# Editing a nanobody against the protein O13800

The target was the protein with UniProt accession O13800.

Target sequence: MNQVTQFSGNSANLMLYWILKSYYSRFDRIMWIDTLGTFNPAALPLPCLEKTMLVRSFDAQGLKDAVDELESNLKSSEDQAYALCIDSFSNPIGLLMAQGNISFAHAFMMTLGRKCRILTRKFRLAVYLSTSLVYIKQLHLSKPALGNSWPFCLDHSYILEDQQHNKCLVHCNQSRKDLLGCSQLFLLLKGSFTHEYLTIDFYNGTPVSVSSKLHVSPSLYHSSTLNSPS

Starting nanobody, numbered sequentially along the chain: DVQLVESGGGLVQPGGSLRLSCAASGRTFSSYAVGWFRQAPGKEREFIGAISGSGGSTYYAVSEKGRFTISRDNSKNTLYLQMNSLRPEDTAVYYCAAGKFRSAWTASEYDYWGQGTLVTVSS

Every structure and binding effect described here was computed rather than measured.

## 1. Positions 101, 105 and 107

Three CDR3 edits, F to Y at position 101, W to V at position 105 and A to Y at position 107, made the nanobody far less likely to bind, by the model. Originally, binder F101 lay against target D65, binder W105 rested on target R29 and M53, and binder A107 had no consistent partner. The mutant could not be placed reliably on the target, so its contacts offered no explanation. The starting design was kept.

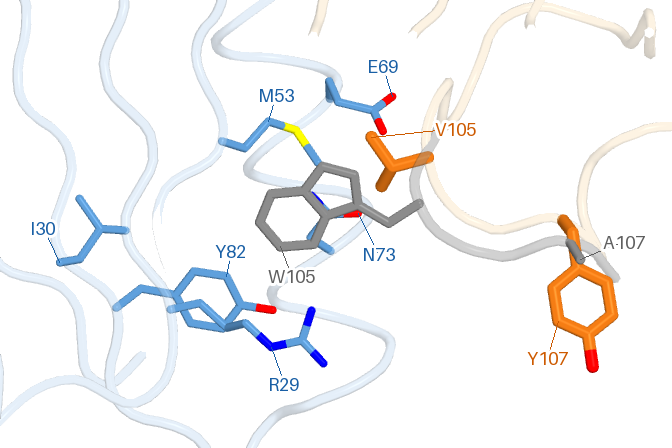
W to V at position 105 and A to Y at position 107, with old side chains gray, new ones orange and target residues, including R29 and M53, blue. The close-ups each come from a single predicted structure, whose polar contacts are dashed; the description keeps to bonds found in a majority of the models.

## 2. Position 102

Changing R to N at position 102 left the modelled interaction about as strong as before. The arginine had only grazed target E69 and S72, whereas the asparagine sat against S72 and used its backbone to hydrogen-bond to S72 and N73. Binder S54 lost its hydrogen bond to target D65, however, which may have offset the gains. The edit was dropped.

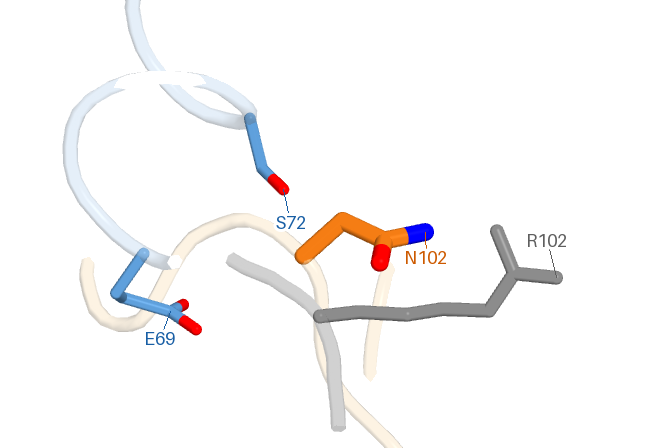
R to N at position 102, beside target E69 and S72.

## 3. Positions 62, 103 and 105

The predicted effect was neutral for a mutant combining V to F at position 62, S to T at position 103 and W to V at position 105. In the framework, F62 kept the valine's contacts with target F39, L49 and L54 and exchanged T52 for P41. Binder residue 103 traded a hydrogen bond to target N73 for a backbone bond to E69, while the small V105 scarcely reached target R29 and M53. Losing the tryptophan was therefore tolerable in this combination, but the starting design stayed.

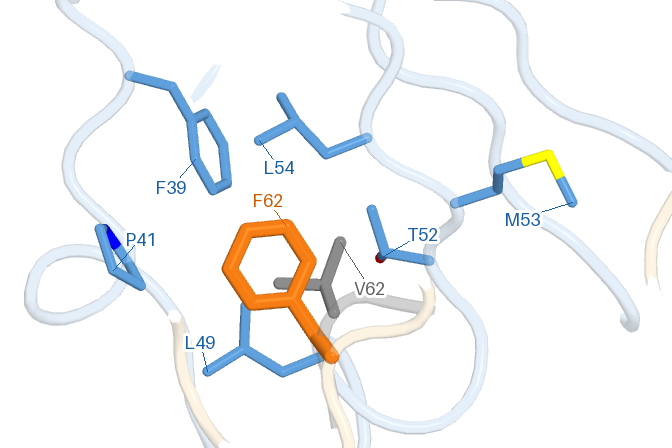
V to F at position 62, among target F39, P41, L49 and L54.

## 4. Positions 57 and 62

Together, S to T at position 57 and V to L at position 62 were predicted to stabilize the complex greatly, and this mutant became the best design so far. In CDR2, T57 kept the serine's hydrogen bond to target S57 and added packing there, as its extra methyl group would allow, though the bond to target G62 disappeared. Binder L62 occupied the same largely hydrophobic patch as the valine and gained a main-chain hydrogen bond with target T52. A closer fit plausibly helped, but neither edit could be credited separately.

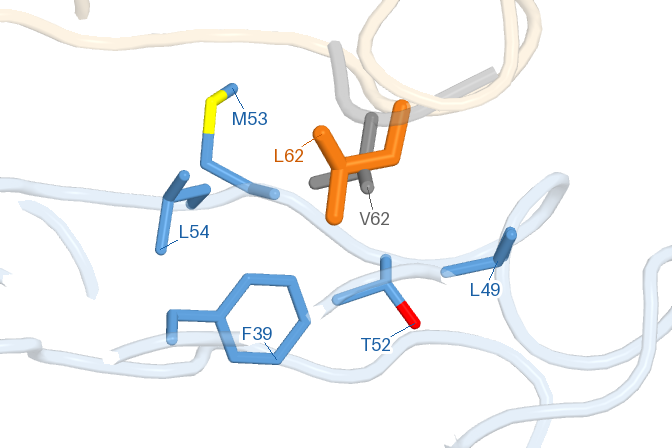
V to L at position 62, among target F39, L49, T52 and L54.

## 5. Positions 57 and 103

The modelled interaction got weaker with T to D at position 57 and S to D at position 103. Binder D57 retained the hydrogen bond to target S57, and binder D103 bonded to target S72 and the backbone of N73. Their carboxylates, though, sat close to target D65 and E69, respectively. Repulsion from this acidic helix was a likely cause, and both edits were discarded.

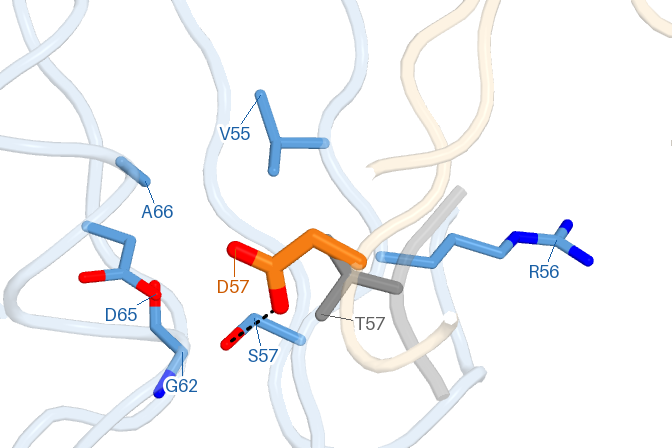
T to D at position 57, near target V55, S57, G62 and D65.

## 6. Positions 56 and 65

Pairing G to N at position 56 with K to Y at position 65 was expected to reduce affinity. Like the glycine, binder N56 only brushed the target around R56 to F58. Binder Y65 left the lysine's partner, target L46, to lie against P41 and L54 and hydrogen-bond to R56. The framework also picked up contacts with the target's C-terminal P229 and S230. These changes did not explain the decline, and the best design so far stood.

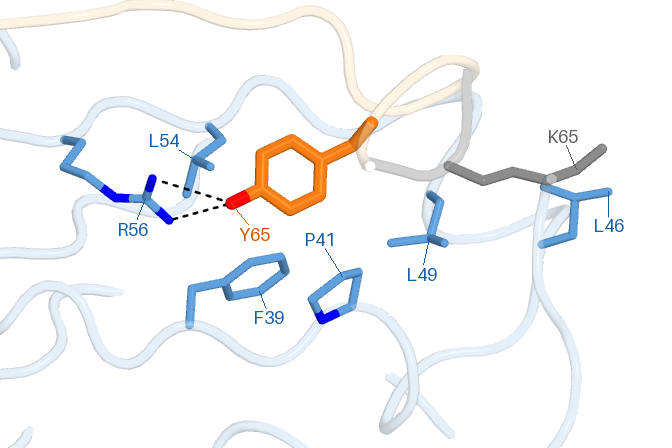
K to Y at position 65, with target P41, L46, L54 and R56.

## 7. Position 65

On its own, K to Y at position 65 also had a negative predicted effect and was rejected. The ring touched target P41, L46 and L49, where the lysine had touched L46, so broader packing did not translate into a benefit. Losing the lysine's charge or flexibility may have mattered, and this edit could have accounted for the previous mutant's decline.

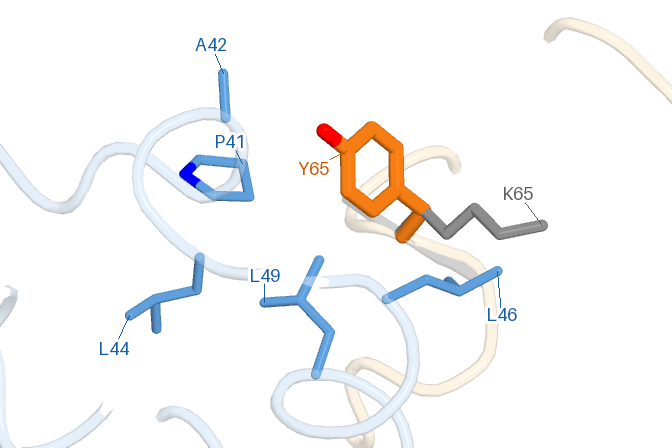
K to Y at position 65, with target P41, L46 and L49.

## 8. Positions 56 and 103

With G to N at position 56 and S to R at position 103, the nanobody was slightly more likely to bind, by the model. Binder N56 now hydrogen-bonded to target D59. Where the serine had bonded to target N73, the longer R103 lay along S72 and N73 and reached S76 with a hydrogen bond. Binder Y59 also gained a bond to target E69. Either edit could have supplied the small advantage, and both entered the best design so far.

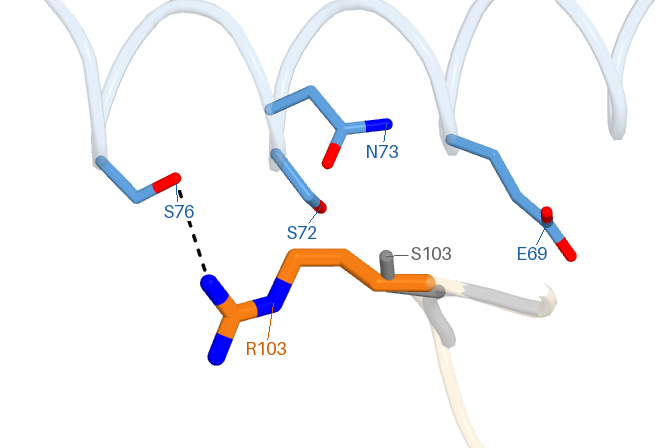
S to R at position 103, alongside target E69, S72, N73 and S76.

## 9. Positions 106 and 107

Introducing T to F at position 106 and A to Y at position 107 was predicted to destabilize the complex. Neither ring found a real partner: F106 skimmed target N73 as the threonine had, and Y107 made no lasting contact. Binder R103 lost its packing on target N73 and its bond to S76, which may have outweighed a new salt bridge between binder R102 and target D68. The pair was not carried forward.

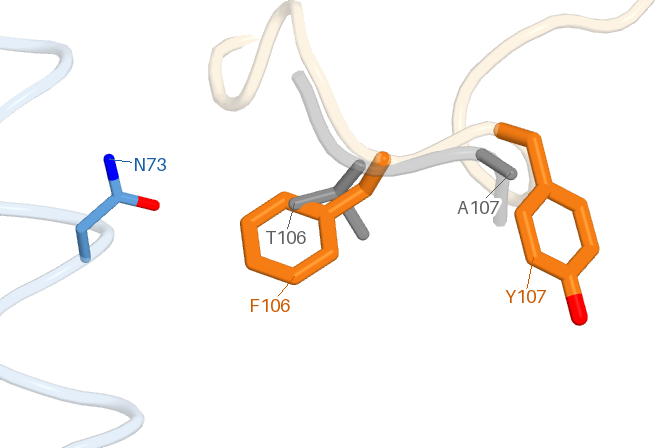
T to F at position 106 and A to Y at position 107, with target N73.

## 10. Position 106

Made alone, T to F at position 106 left the expected affinity essentially unchanged and was not kept. The ring again hardly met target N73, while nearby contacts shuffled without clear gain. By inference, the previous penalty came from binder Y107 or from having both rings together.

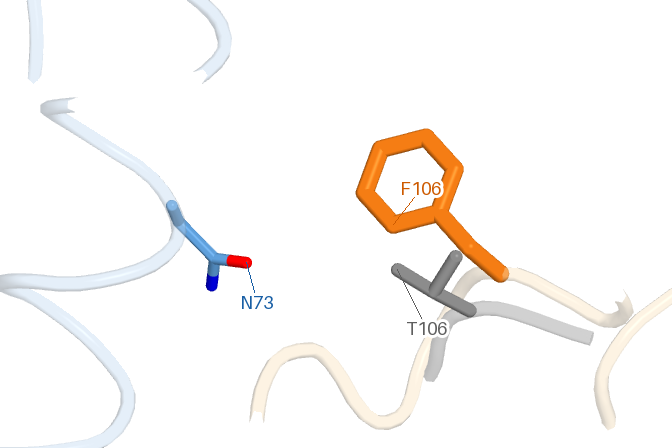
T to F at position 106, near target N73.

## 11. Positions 58 and 59

A mutant with T to W at position 58 and Y to I at position 59 was, by the model, about as likely to bind as the best design so far. Binder W58 preserved the main-chain hydrogen bond with target R56 and added packing against R56 and F58. Binder I59 still touched target V55 but gave up the tyrosine's contacts with E69. Gains and losses apparently balanced, and neither edit was adopted.

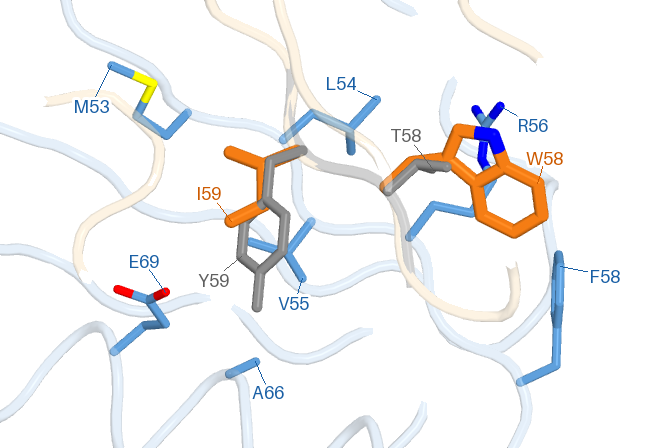
T to W at position 58 and Y to I at position 59, with target V55, R56, F58 and E69.

## 12. Positions 58 and 62

The modelled interaction got slightly stronger with T to E at position 58 and L to V at position 62, making this the best design so far. Binder E58 kept the main-chain bond with target R56 and added a salt bridge to its side chain. The restored V62 covered the same patch as the leucine but lacked the main-chain bond to target T52. The charge pair was a plausible source of the gain, although the edits were not separated.

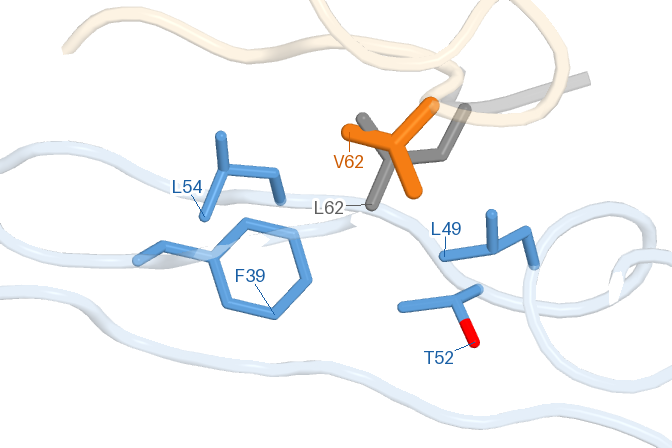
L to V at position 62, among target F39, L49, T52 and L54.

## 13. Positions 54 and 104

No appreciable change in stability was predicted for S to R at position 54 with A to L at position 104. Binder R54 formed a salt bridge with target D65, where the serine had no steady partner. Binder L104 kept the alanine's backbone bond to target E69 and also leaned on that residue. Meanwhile, binder W105 lost contact with target R29, perhaps cancelling some benefit. Both edits were set aside.

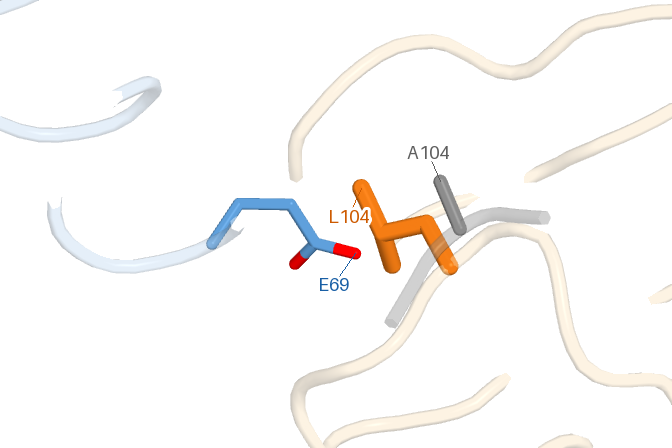
A to L at position 104, beside target E69.

## 14. Position 58

The edit E to D at position 58 was expected to reduce affinity sharply, so the glutamate stayed. The aspartate retained both the salt bridge and the main-chain bond with target R56. However, binder Y59 lost its packing on target M53 and E69, and binder Y60 lost its packing on target L54. Reaching the arginine with a shorter acidic side chain may have pulled these neighbours out of position.

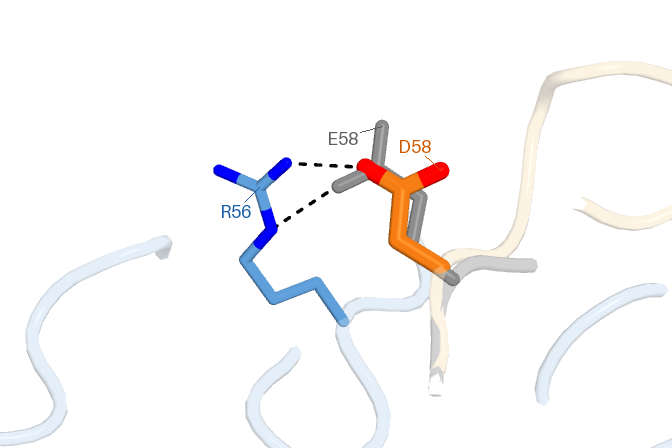
E to D at position 58, beside target R56.

## The final design and what the target wants

The overall best was mutant 12: DVQLVESGGGLVQPGGSLRLSCAASGRTFSSYAVGWFRQAPGKEREFIGAISGSGNTEYYAVSEKGRFTISRDNSKNTLYLQMNSLRPEDTAVYYCAAGKFRRAWTASEYDYWGQGTLVTVSS

It differed from the start by G to N at position 56, S to T at position 57, T to E at position 58 and S to R at position 103. By the model, it was far more likely to bind than the starting nanobody, and its interface was predicted with confidence.

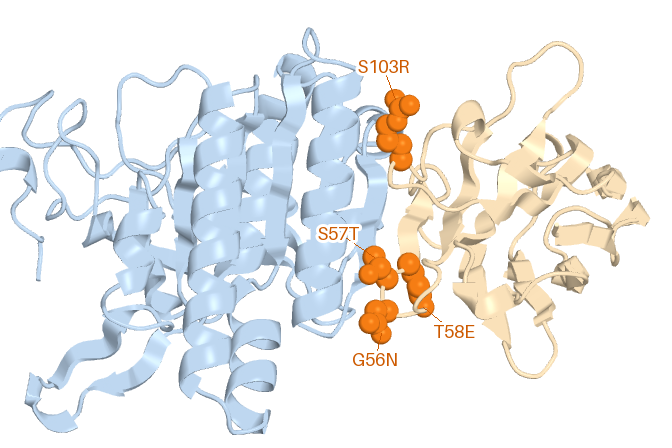
The final complex, with the target pale blue, the binder pale orange and side chains that differ from the start as orange spheres.

The predictions favored an interface built on binder residues 58 to 60, whose backbone paired with the target strand at L54 and R56. Glutamate suited position 58, opposite target R56, while binder Y59 covered target M53, V55 and E69. Framework position 62 accepted valine, leucine or phenylalanine against target F39, L49 and L54, suggesting a hydrophobic site with some latitude in size. Threonine at 57 and asparagine at 56 accompanied predicted gains, though neither was tested alone.

In CDR3, the favored design laid R103 along target S72, N73 and S76, bonded the backbone of residues 103 and 104 to target E69, and rested W105 on target R29 and M53.

The predictions argued against aspartate at binder position 58, paired aspartates at 57 and 103 beside the acidic helix, tyrosine at 65, and probably tyrosine at 107. Extra contacts alone were a poor guide, since an edit could add its own while its neighbours lost theirs.